User: A tryptophan sits on a strand at the site I'm studying, on a DUF3224 domain-containing protein from the Bacteroidota/Chlorobiota group. What does a nanobody need to fit there?

Target: MTVVSTFDVTGWDATPTDTPEAGPDLSRVALTKTFAGDFEGTSSGEGLFCGMGAPEAGAGYLVSERLAGRIGEREGTFVIQHGGLMGPEVAPHTFGNIVPGSGTGALAGIAGTVQIAQADGTHTMTLEVTLPPEA

Starting nanobody: QVQLQESGGGLVQAGGSLRLSCAASGRIDNNYVLGWFRQAPGTEREFVAAIDYLTVKTYYADSVKGRFTISIDKAKNTVYLQMNSLKPEDTAVYYCAARDKRRYLNVDYYWGQGTQVTVSS

Advisor: That is the target's W12, part of a largely hydrophobic surface with V9, F49 and Y61. The nanobody's CDR3 covers this surface, while CDR2 meets the target loop carrying D25. Numbering runs sequentially along each chain, without an antibody scheme. Every structure and every verdict on binding here comes from prediction, not measurement.

User: What does R103->L in CDR3 do?

Advisor: It is predicted to be harmless, ranking about level with the start. Leucine gives up arginine's hydrogen bond to the target's G121 backbone but still rests against H123, so that bond seems dispensable. The starting design remains the incumbent, the one each mutant is built on and compared with.

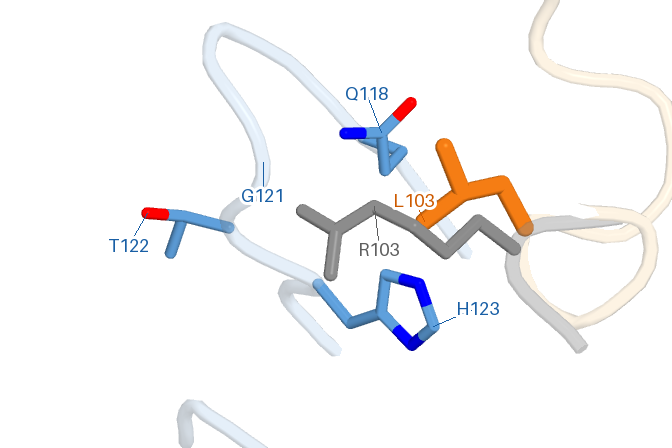
R103->L, with the old side chain gray, the new one orange, and target residues Q118, G121, T122 and H123 blue. Each close-up shows one of several predicted models, with close polar atoms joined by dashes; some don't hold up in repeat predictions, and the text doesn't count them.

User: And K57->E in CDR2, with Y104->G and Y109->F in CDR3?

Advisor: This mutant ranks lower and is dropped. It has no reliable pose, so only the old contacts offer clues. Glutamate would turn a salt bridge with the target's D25 into repulsion, glycine removes the ring lying against V9, W12, F49 and Y61, and phenylalanine lacks the hydroxyl for bonding to E56. Any of these could contribute.

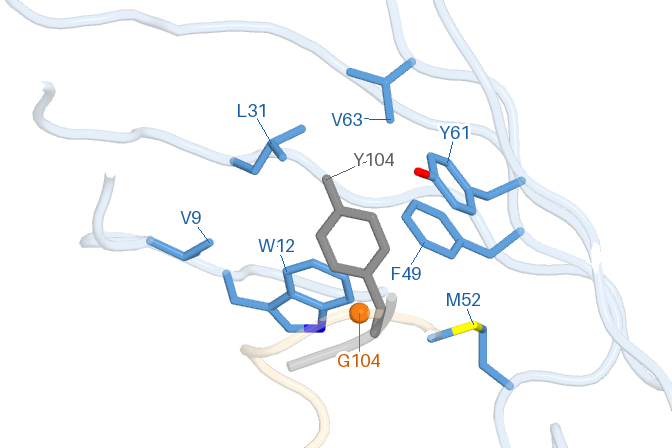
Y104->G among target residues V9, W12, F49 and Y61.

User: How about L105->V in CDR3?

Advisor: Computed binding goes up sharply, and this becomes the incumbent. Leucine touches the target's Y61, I116 and H123. Valine leaves Y61, keeps the others and adds A117 and Q118. Its shorter, beta-branched side chain appears to sit more snugly along that strand.

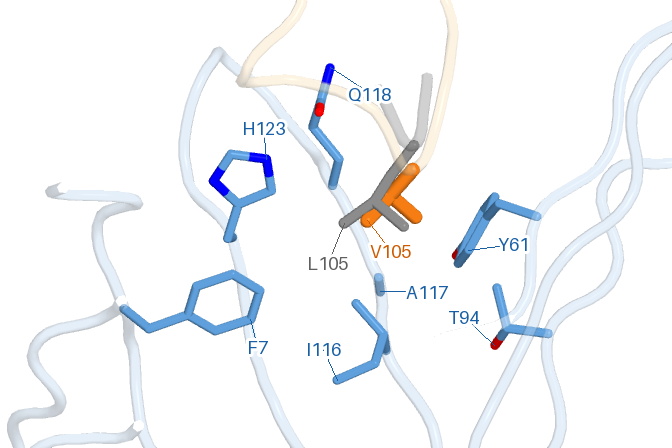
L105->V beside target residues Y61, I116, A117, Q118 and H123.

User: What if K57->R is combined with K101->R and Y104->F in CDR3?

Advisor: Predicted affinity is lower, so none is kept. The arginines preserve what the lysines do: R57 pairs with the target's D25, and R101 leans on W12. Phenylalanine, however, loses the hydrogen bond to the target's K33 and contact with V9 and L31, while the binder's V105 slips off H123. The missing hydroxyl is a plausible cause, though this mutant doesn't isolate it.

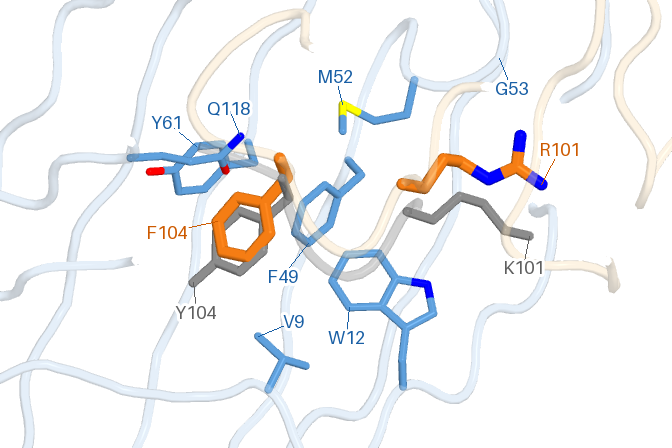
Y104->F and K101->R with target residues V9, W12, F49 and Y61.

User: And K101->L, Y104->P and V105->L together?

Advisor: That mutant is predicted to bind far worse, and the incumbent stays. L101 still meets the target's W12, but proline keeps only F49 and Y61 of tyrosine's partners, and L105 shifts to Y61 and T94. The binder's F37, V107 and Y109 also lose contacts with the target's helix at P55 and E56, suggesting a disturbance well beyond the mutated positions.

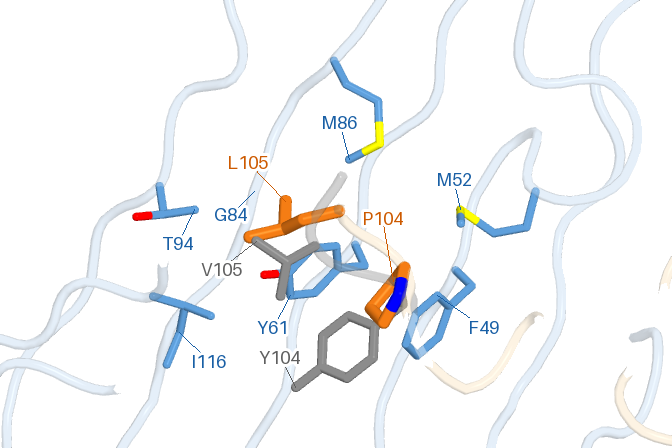
Y104->P and V105->L near target residues F49, Y61, T94 and I116.

User: What about R99->Q, near the base of CDR3?

Advisor: It is predicted to be harmful, so arginine stays. R99 hydrogen-bonds to the backbone of the target's M52 and G53 and lies against P55, whereas glutamine only grazes M52 and P55. It is probably too short to anchor that loop, and new contacts elsewhere don't compensate.

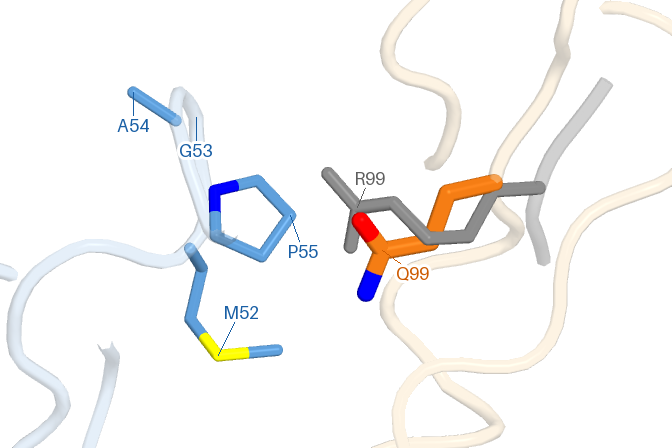
R99->Q beside target residues M52, G53, A54 and P55.

User: How does V105->M fare?

Advisor: It ranks lower than the incumbent. Methionine takes the same target partners as the original leucine, Y61, I116 and H123, abandoning A117 and Q118. The binder's neighboring N106 also loses a backbone hydrogen bond to Q118. A longer side chain may hold CDR3 away from that strand. Valine stays.

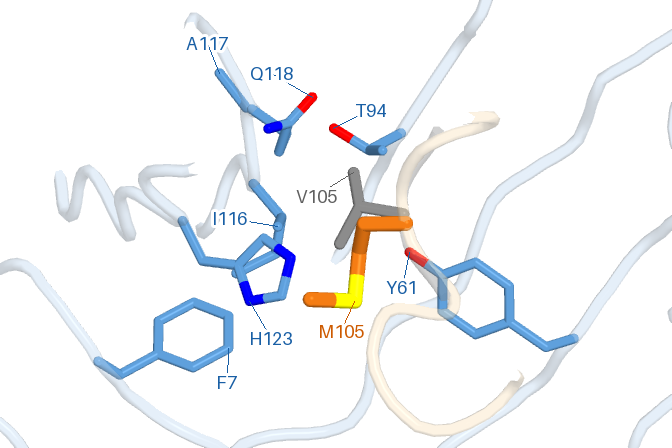
V105->M with target residues Y61, I116, A117, Q118 and H123.

User: Take T55->I in CDR2, along with R103->G and Y109->R.

Advisor: Computed binding goes down, and the set is discarded. Isoleucine, like threonine, only brushes the target's P16. R109 replaces tyrosine's hydrogen bond and packing at E56 with a salt bridge, and glycine hardly reaches H123. The binder's V105 and N106 also lose contacts around the target's Q118. Glycine may loosen CDR3, but the mutations' effects can't be separated.

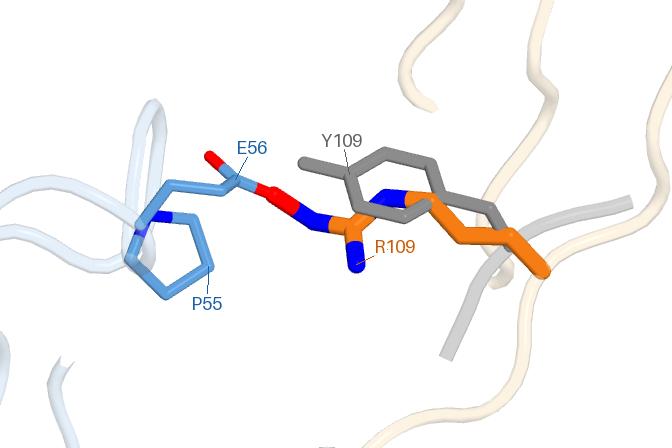
Y109->R next to target residues P55 and E56.

User: What happens with Y59->N in CDR2, plus R102->W and Y104->W in CDR3?

Advisor: Predicted affinity is far lower, leaving the incumbent in place. No trustworthy pose emerges. In the incumbent, Y59 bonds to the target's D25 and covers G53 and A54, while R102 and Y104 both lie against V9 and W12. Asparagine may fall short, and the tryptophans may crowd the shared surface.

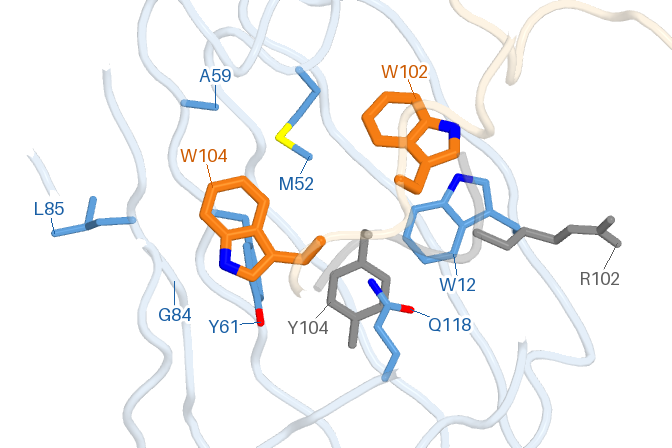
Y104->W and R102->W with target residues W12, M52, Y61 and Q118.

User: And N31->D in CDR1, with R102->L and Y104->D?

Advisor: This ranks far lower and is not kept. The mutant can't be placed with confidence. The binder's N31 has only a glancing contact with the target's W12 to lose. Aspartate at 104 would put a charge in mostly hydrophobic surroundings, which is probably costly, though the other mutations may matter too.

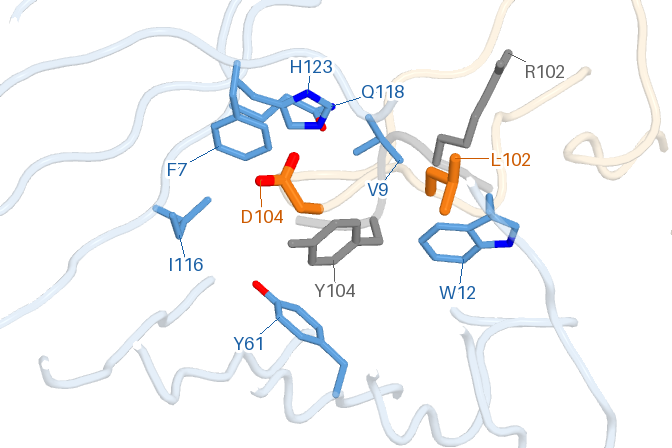
Y104->D and R102->L laid onto the incumbent's pose, with target residues V9, W12 and Y61.

User: What does Y104->R do alone?

Advisor: It is predicted to bind far worse, so tyrosine stays. There is no dependable pose to inspect. Tyrosine nestles among the target's V9, W12, L31, F49 and Y61 and bonds to K33. Arginine would remove the aromatic ring and bring positive charge near that lysine, a likely mismatch.

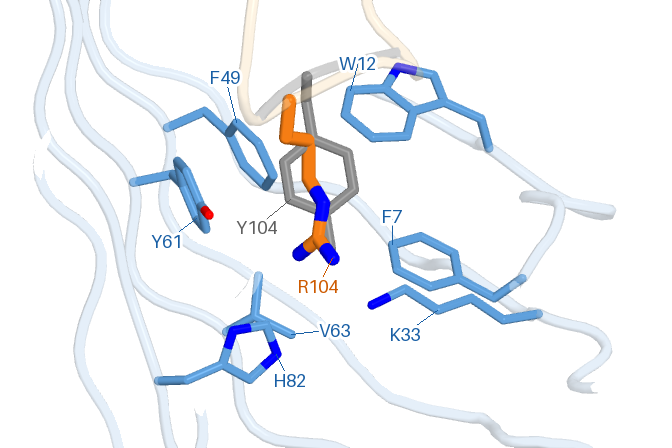
Y104->R among target residues W12, K33, F49 and Y61.

User: How about V105->P?

Advisor: The mutation is predicted to be harmful and is dropped. Proline touches the target's Y61 and I116 but misses A117, Q118 and H123. The binder's R102 and R103 lose packing, and K57 loses its salt bridge. Small size alone seems insufficient, perhaps because proline's ring reshapes the loop.

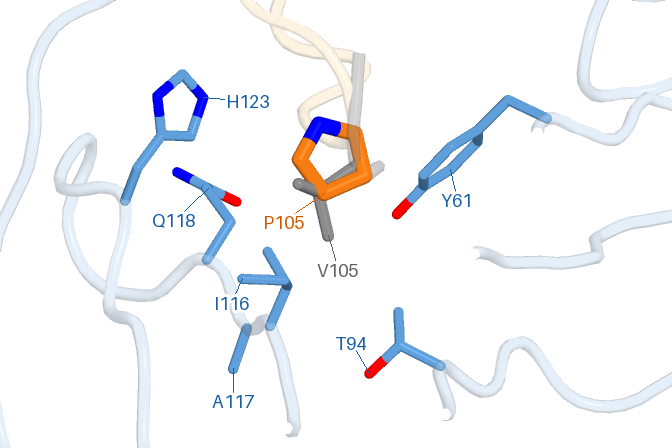
V105->P beside target residues Y61, I116, A117, Q118 and H123.

User: And Y104->F by itself?

Advisor: Predicted affinity is lower, and the incumbent holds. The ring still meets the target's W12, L31, F49 and Y61, and its backbone gains a bond to Q118, but contact with V9 and K33 disappears. Since only the hydroxyl is removed, its bond to K33 probably helps seat the ring. The binder's K101 and R103 lose packing as well.

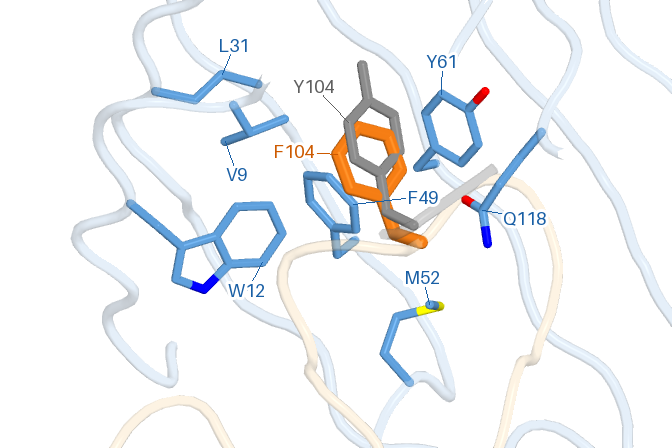
Y104->F with target residues V9, W12, L31, F49 and Y61.

User: What about R102->Y?

Advisor: Computed binding goes down steeply, so arginine is retained. R102 lies along the target's V9 and W12, and the mutant has no convincing pose. A rigid ring may not fit where a flexible chain does, but the contacts don't explain so large a drop.

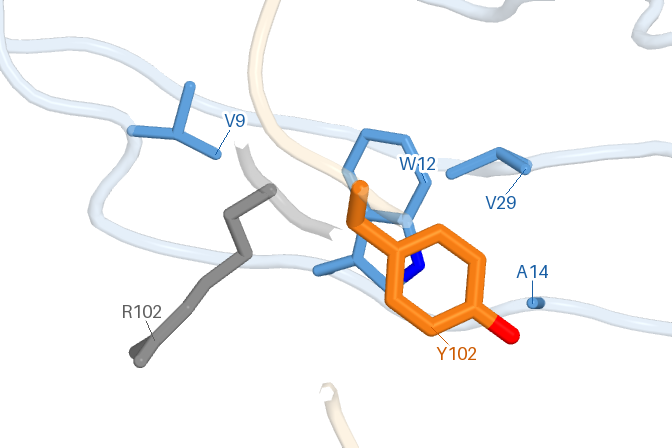
R102->Y laid onto the incumbent's pose, with target residues V9, W12, A14 and V29.

User: And T55->N and T58->A in CDR2, with N106->S in CDR3?

Advisor: This mutant is predicted to bind far better and becomes the incumbent. Where threonine skims the target's P16, N55 presses against P16 and T19 and hydrogen-bonds to D25. S106 still bonds to and touches Q118, without asparagine's backbone bonds. Position 58 makes no consistent contact either way.

Elsewhere, the binder's V33 and L54 pick up the target's G53 and A14. Against that, K57 loses its salt bridge, K101 leaves W12, R102 leaves V9, and the binder's D52 approaches the like-charged D25. N55 is a tempting explanation for the gain, but no mutant isolates it.

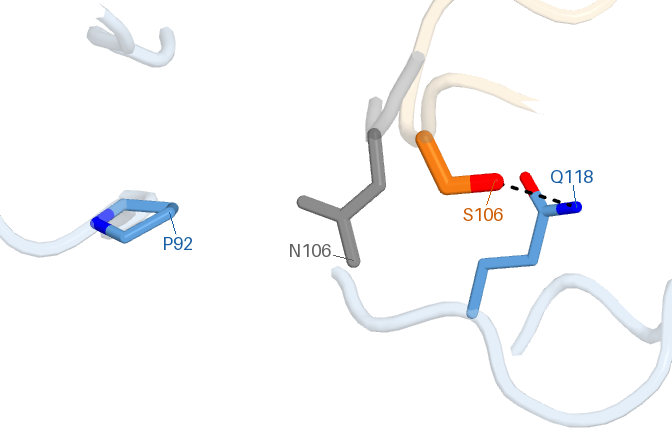
N106->S near target residues P92 and Q118.

User: Which design comes out best overall, and what does this target want?

Advisor: The best carries T55->N, T58->A, L105->V and N106->S. It ranks far higher than the start, with a confidently predicted interface.

Its sequence: QVQLQESGGGLVQAGGSLRLSCAASGRIDNNYVLGWFRQAPGTEREFVAAIDYLNVKAYYADSVKGRFTISIDKAKNTVYLQMNSLKPEDTAVYYCAARDKRRYVSVDYYWGQGTQVTVSS

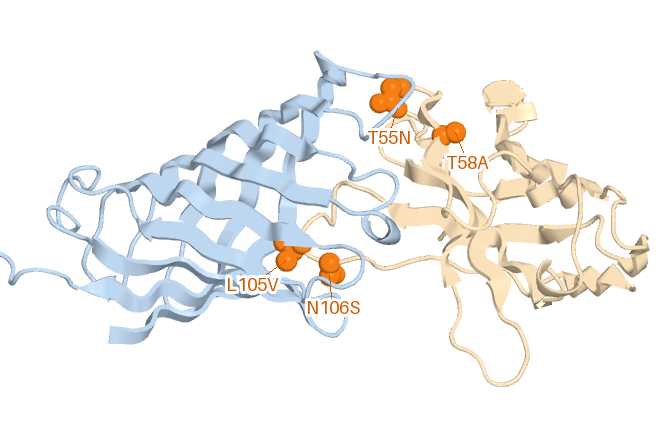
The whole complex, with the target pale blue, the binder pale orange and side chains that differ from the start as orange spheres.

The predictions favor a CDR3 built around tyrosine at 104, its ring in the target's hydrophobic patch around W12 and its hydroxyl at K33. They favor compact valine at 105 against I116, A117, Q118 and H123, arginine at 99 to reach the M52 backbone, and arginine over tyrosine at 102 beside W12. Position 103 tolerates leucine.

Support for the rest comes only from combined mutations. The favored CDR2 offers hydrogen-bonding side chains, N55, K57 and Y59, to the target loop from T19 to D25. In CDR3, S106 bonds to the target's Q118 and Y109 to E56.

The predictions argue against charging position 104 or removing its hydroxyl, placing longer side chains or proline at 105, and shortening 99 to glutamine.